The starting design is a nanobody set against a CENP-V/GFA domain-containing protein from Sistotremastrum, with all three CDRs touching the target. However plausible they seem, the structures and binding effects described here are computed predictions, not measurements.

The target sequence is: MSTPAAAEPASQTYKGHCHCGKFAYEFKHPSLDEYKAMTCNCSICSRKAYVHSKFLPVDDITFTSGSREELSKYIWKNGVVHHLFCPVDGCAVGAYVAPQNAMSINLNNVEDIDIAKVDKFMNNGKDS

The starting nanobody is: QVQLVESGGGLVQAGGSLRLSCTASGRTEYVQFMAWFRQAPGKERDRVSAINDDGRIIWYHDSVKGRFTISRDNAKNTVYLQMNSLKPEDTAVYYCAADLGFGYDYDDFVDYWGQGTQVTVSS

This is the structural model for those sequences.
Amino acid sequence: MSTPAAAEPASQTYKGHCHCGKFAYEFKHPSLDEYKAMTCNCSICSRKAYVHSKFLPVDDITFTSGSREELSKYIWKNGVVHHLFCPVDGCAVGAYVAPQNAMSINLNNVEDIDIAKVDKFMNNGKDS
Amino acid sequence: QVQLVESGGGLVQAGGSLRLSCTASGRTEYVQFMAWFRQAPGKERDRVSAINDDGRIIWYHDSVKGRFTISRDNAKNTVYLQMNSLKPEDTAVYYCAADLGFGYDYDDFVDYWGQGTQVTVSS
Repeated sequence: MSTPAAAEPASQTYKGHCHCGKFAYEFKHPSLDEYKAMTCNCSICSRKAYVHSKFLPVDDITFTSGSREELSKYIWKNGVVHHLFCPVDGCAVGAYVAPQNAMSINLNNVEDIDIAKVDKFMNNGKDS
Repeated sequence: QVQLVESGGGLVQAGGSLRLSCTASGRTEYVQFMAWFRQAPGKERDRVSAINDDGRIIWYHDSVKGRFTISRDNAKNTVYLQMNSLKPEDTAVYYCAADLGFGYDYDDFVDYWGQGTQVTVSS
């Protein structure tokens, strides 16, 4: 349940990739000009330097190079959270949540956006 | 900063139905998931169901699949849990929760809790 009861921002297609280019993907997401992205101060999220997209069903993400199954994963929270990253360059791609079959995309890997202008908020994960 | 108010609990015979409601207020723009948890006497609090902000990601604990339905009304900033075919094992205090993070990490990422509403299912 997000804050506004109003209509959602218009969606558009975003493209992301790891630095080496082995993994590339596309996804639809509400306009990042109007989306507050989550960052988290918990130890794993801060080390990965995530700026999280909204949580997306995995079928909303289409790999155009490589596949989600080929990503390396660090399994956390008794199998619940898989942190996915490129095995070649270590770029953090996103956080997958197995019970929901959905994941966030690390927005730092997204093309043609100014990440500094994306509105962000900090989730306080280290005190939980 | 986020307040959650549950309603709809009560006493019901086995096989009956109840509908729980949770209305969120305050700084709700950061809430990515709303969830229902329950805690039976002497047991740990367990996640029952969750729904994300646009309703496209929904999760149910196996023990309630097919009997419980989570839904939301964004105009009222309210999430519902329709509980059908209730069993005595469903007896618990039901809590509404708001999660700014991954939306299913047990208590680690639940940021806000309601006060709870009692559901009692008698045979």

Residues are numbered sequentially along each chain, without an antibody scheme. The binder's F33, I57, F102 and Y104 gather around target F55. In CDR2, D53 and D54 pair with target K54, and R56 with target D60, while D105 in CDR3 pairs with target K77. Each step mutates the best design so far, called the parent.

If we introduce Y30D/D111Q, predicted binding tightens. In CDR1, Y30 lies against target K36 and F121, whereas aspartate only grazes K36. In CDR3, Q111 turns a marginal contact with target N123 into a hydrogen bond, perhaps through its longer reach. Binder Y106 also settles against target K77, while binder D54 loses its salt bridge. Neither mutation can be credited alone, and both are carried forward.

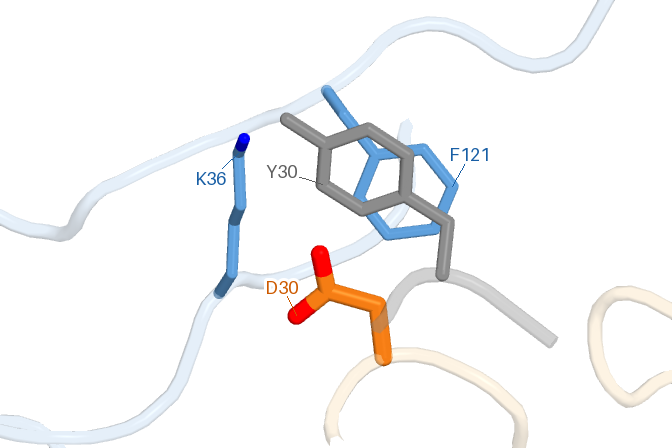
Y30D beside target K36 and F121, with the old side chain gray, the new one orange and target residues blue. In every panel, a dashed line is a polar contact in that particular model; the text goes by what most predictions agree on, which may be fewer bonds.

The computed effect of D108E/F109Y on target engagement is negligible. In CDR3, E108 gives up a hydrogen bond to target S128 and merely brushes target K77. F109 rests on target C40, N123 and G125, but the more polar tyrosine only skims the latter two. These thinner contacts do not explain the level result, and the parent stays.

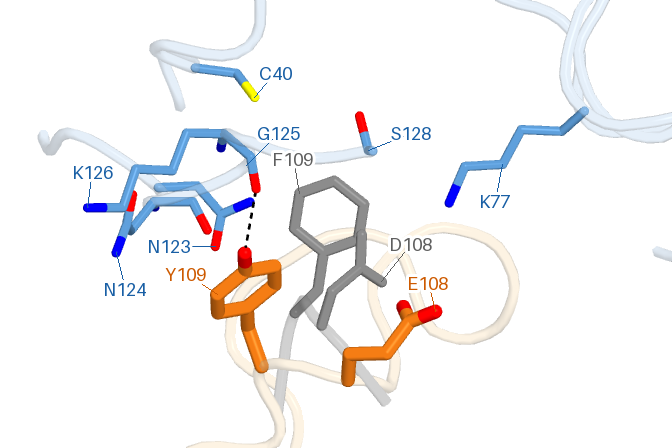
D108E/F109Y near target C40, K77, N123, G125 and S128.

Given I57N/Y106F, the model expects greatly diminished binding. The variant cannot be placed reliably, so only the parent offers clues. There, I57 in CDR2 sits among target F55, L56, P57, Q100 and A102, a largely nonpolar patch that probably suits an amide poorly. The loss of the hydroxyl from Y106, beside target K77, may also contribute.

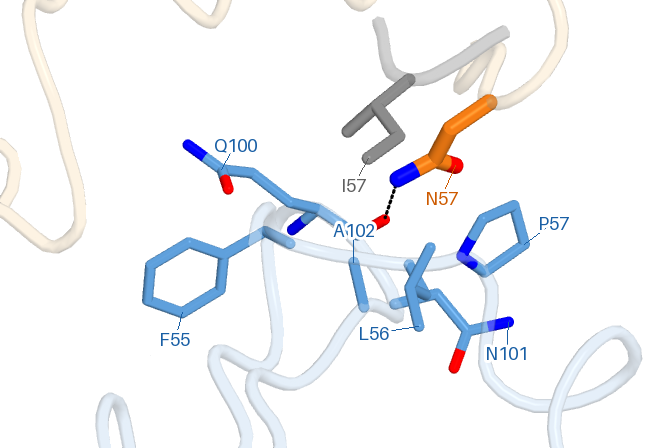
I57N among target F55, L56, P57, Q100 and A102.

Applied to the same parent, D54N/R56I yields a far looser predicted binder, with no dependable pose. In the parent's CDR2, D54 hardly reaches target K54, but R56 lies along target P57 and forms a salt bridge with target D60. Isoleucine cannot supply that charge, a plausible cause of the decline, although the two mutations are not separated.

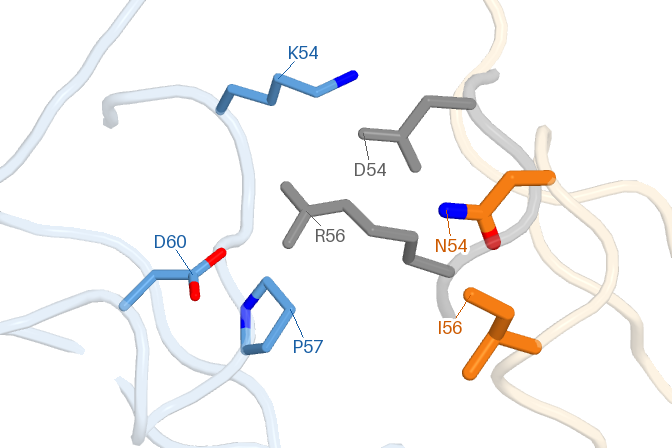
D54N/R56I beside target K54, P57 and D60.

Introduced into the binder, D30P/F102Y leaves modelled affinity about the same. Proline recovers the packing against target K36 and F121, and Y102 in CDR3 meets target M38, H52 and F55 just as phenylalanine does. The site appears to tolerate a hydroxyl on the ring, but neither mutation is kept.

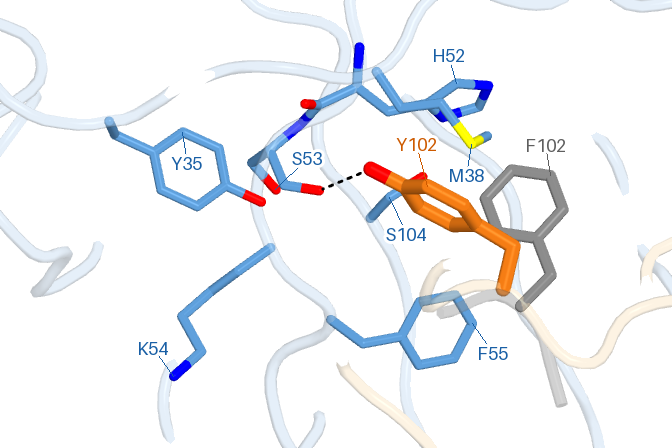
F102Y beside target M38, H52 and F55.

For binding to the target, Y104K/F109V is predicted to be very harmful. Two CDR3 rings disappear: Y104, which rests on target V81, and F109, which covers target C40, N123 and G125. No convincing pose emerges, so we can only infer that a charge beside valine, a smaller side chain at 109, or both are unfavorable.

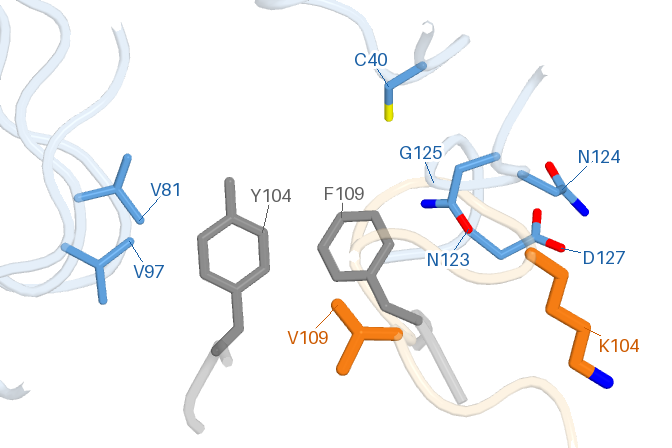
Y104K/F109V laid onto the parent's pose, near target C40, V81, V97, N123 and G125.

If we introduce F102Q/Y104L, we see looser predicted binding. The pose shifts, and Q102 keeps target M38 and F55 but loses H52, while L104 meets target F55 and V97 instead of V81. A flexible amide may fill the site at 102 less well than an aromatic ring, though the leucine could share responsibility.

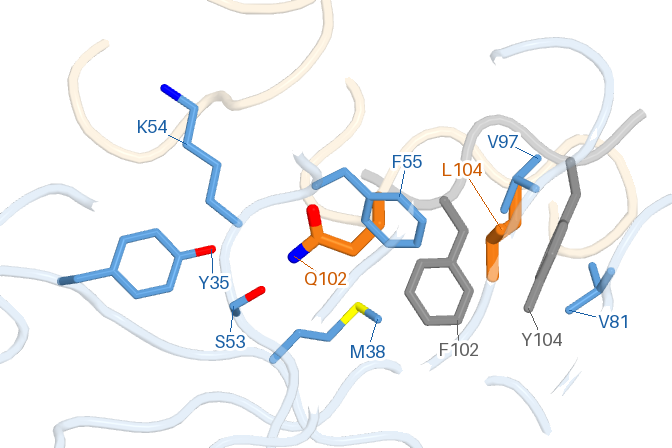
F102Q/Y104L among target M38, F55, V81 and V97.

With N52D/L100A, modelled target engagement improves on the parent. In CDR2, N52 only brushes target F55, and aspartate makes no lasting contact. In CDR3, L100 touches target F121, whereas the smaller alanine touches both F121 and M38. Binder Q32 also comes to rest on target F55. Less bulk may let the loop sit closer, but the gain belongs to the pair, and both mutations enter the parent.

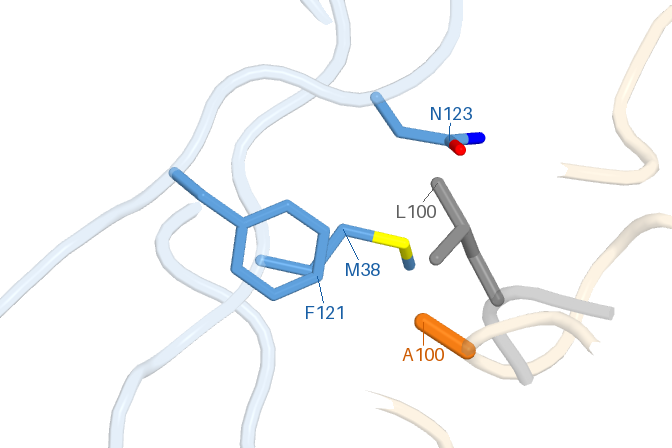
L100A beside target M38, F121 and N123.

Given I57W/F102W, the model expects much weaker binding. Both parent residues are already well surrounded, I57 by the patch around target P57, and F102 by target M38, H52, F55 and A95. The variant has no trustworthy pose, and tryptophan may simply be too large for one or both sites.

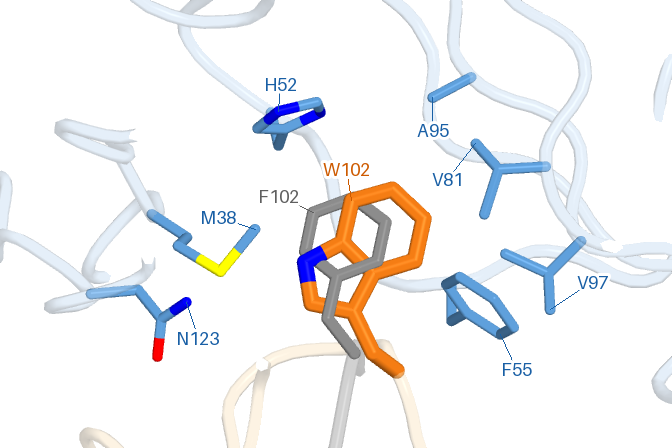
F102W among target M38, H52, F55 and A95.

Applied to this parent, I58T/Y104D yields a much looser binder in the prediction. The nanobody shifts, and position 104 leaves target P99 and Q100 to hydrogen bond with target S43 and, through its backbone, K77. Binder R56 and A100 lose their packing on target P57 and F121, respectively. Position 58 in CDR2 has no steady target contact before or after, so any effect there is presumably indirect.

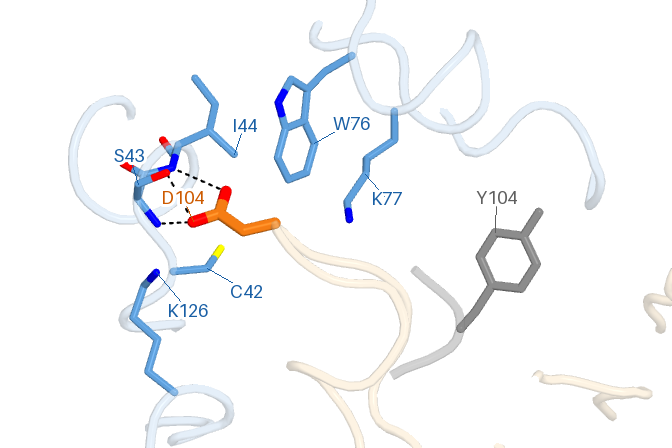
Y104D near target C42, S43 and K77, with the parent laid onto the variant's pose.

Introduced together, D99S/Y104D/D105I improve the computed affinity. Within CDR3, D104 now hydrogen bonds to target Q100, and I105 lies against target V97 and P99, where D105 had only skirted target V80 and V81. Binder Y106 gains target V80, while position 99 stays clear of the target. Isoleucine plausibly suits this nonpolar surface better than a carboxylate. All three mutations are carried forward, and the contrast with the preceding step suggests that the fate of Y104D depends on its companions.

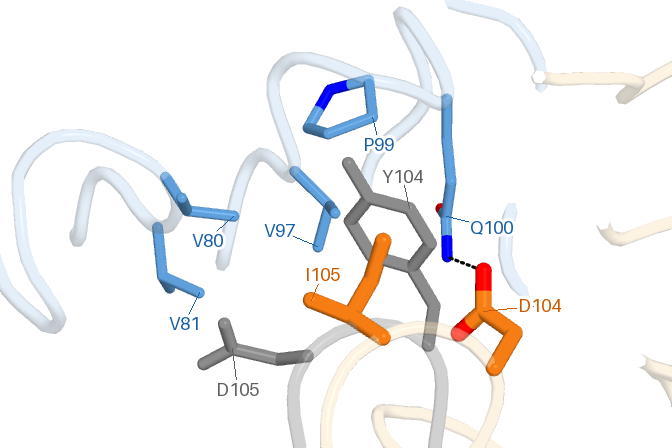
Y104D/D105I beside target V80, V81, V97, P99 and Q100.

For predicted binding, I58T/A100L/D104Y is severely damaging. L100 still touches target F121, and Y104 trades the hydrogen bond to target Q100 for packing on V80 and V97. The pose moves, separating binder Q32 from target F55 and binder F33 from target Q100. Both steps containing I58T shift the pose and fare badly, hinting that I58 supports CDR2, although neither isolates it.

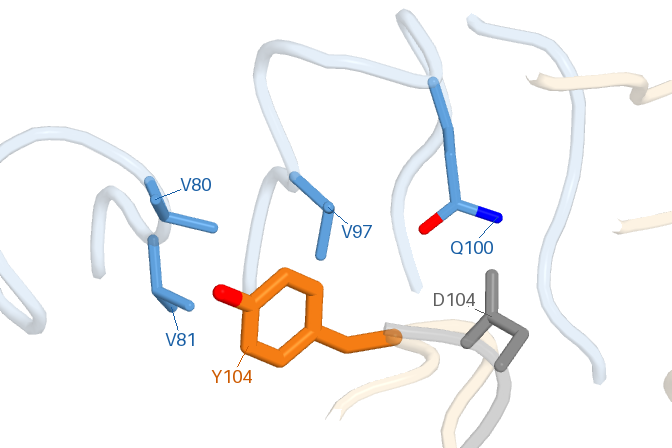
D104Y near target V80, V81, V97 and Q100, with the parent laid onto the variant's pose.

If we introduce G101Y/F102S, modelled binding loosens sharply. In a shifted pose, Y101 in CDR3 covers target M38 and F55, which glycine scarcely reached. S102 keeps target V97 and hydrogen bonds to target Q100, but abandons M38, H52, F55 and V81, and binder D104 loses its own bond to Q100. A ring at the neighboring position apparently cannot replace the one at 102.

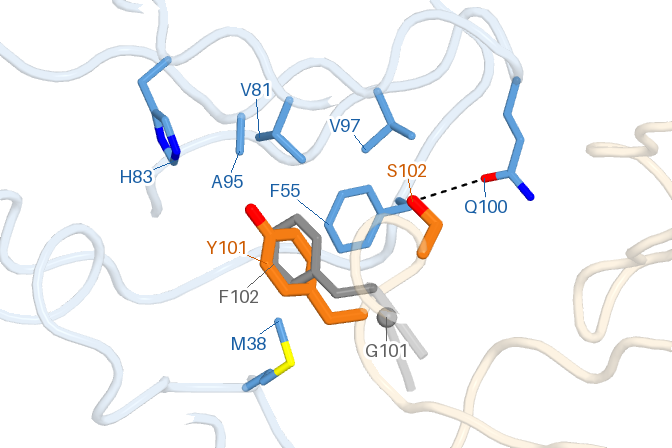
G101Y/F102S among target M38, F55, V81, V97 and Q100.

Under W59I/G101V/D104G, computed target engagement falls far below the parent's. The mutations remove a CDR2 ring from target P99 and Q100, add a branched side chain near target M38 and F55, and delete the carboxylate at 104, where the parent hydrogen bonds to target Q100. Lost contacts or an altered CDR3 shape could be responsible, but without a reliable pose the cause remains open.

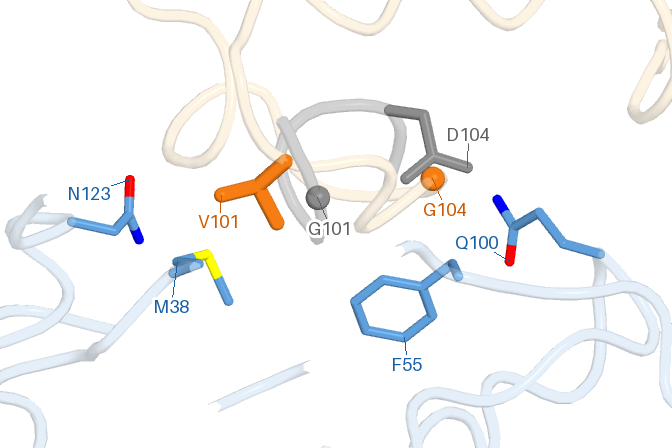
G101V/D104G near target M38, F55, Q100 and N123.

Given W59K/D104H, the model expects greatly reduced binding. K59 still reaches target P99 and Q100, though without tryptophan's broad face, and H104 touches target Q100 without the hydrogen bond. Binder F33 and I105 also lose target Q100 and P99, respectively, suggesting a poorer fit around this helical segment.

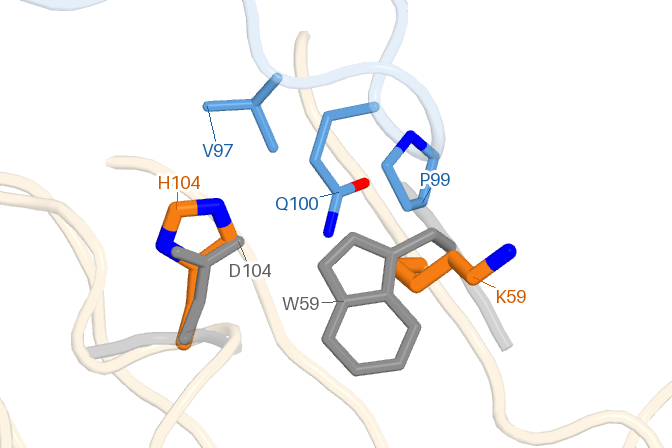
W59K/D104H beside target V97, P99 and Q100.

The best design overall carries Y30D/N52D/D99S/L100A/Y104D/D105I/D111Q. It is predicted to bind far better than the start, and its interface is modelled with confidence.

Its sequence is: QVQLVESGGGLVQAGGSLRLSCTASGRTEDVQFMAWFRQAPGKERDRVSAIDDDGRIIWYHDSVKGRFTISRDNAKNTVYLQMNSLKPEDTAVYYCAASAGFGDIYDDFVQYWGQGTQVTVSS

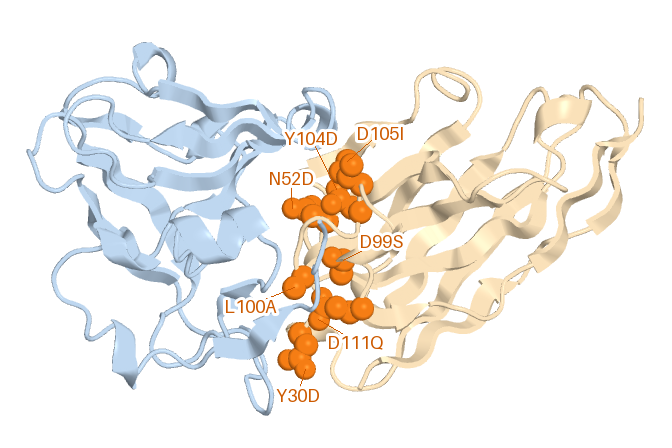
The final complex, with the target pale blue, the binder pale orange and side chains that differ from the start as orange spheres.

The predictions favor a binder that surrounds target F55 and its nonpolar neighbors with F33, a medium-sized hydrophobic residue at 57, and a single aromatic ring at 102, where tyrosine also appears tolerated. Around target V97, P99 and Q100, they favor W59 together with a hydrogen-bonding D104 and a hydrophobic I105. Binder D53 and R56 complement target K54 and D60, while Y106 rests on target K77 and V80, and small residues occupy 100 and 101. Because the mutations always come in groups, the warnings are inferences: the predictions disfavor small or polar replacements at 57 and 102, tryptophan at both together, threonine at 58, and combinations that remove R56, W59 or the ring at 109.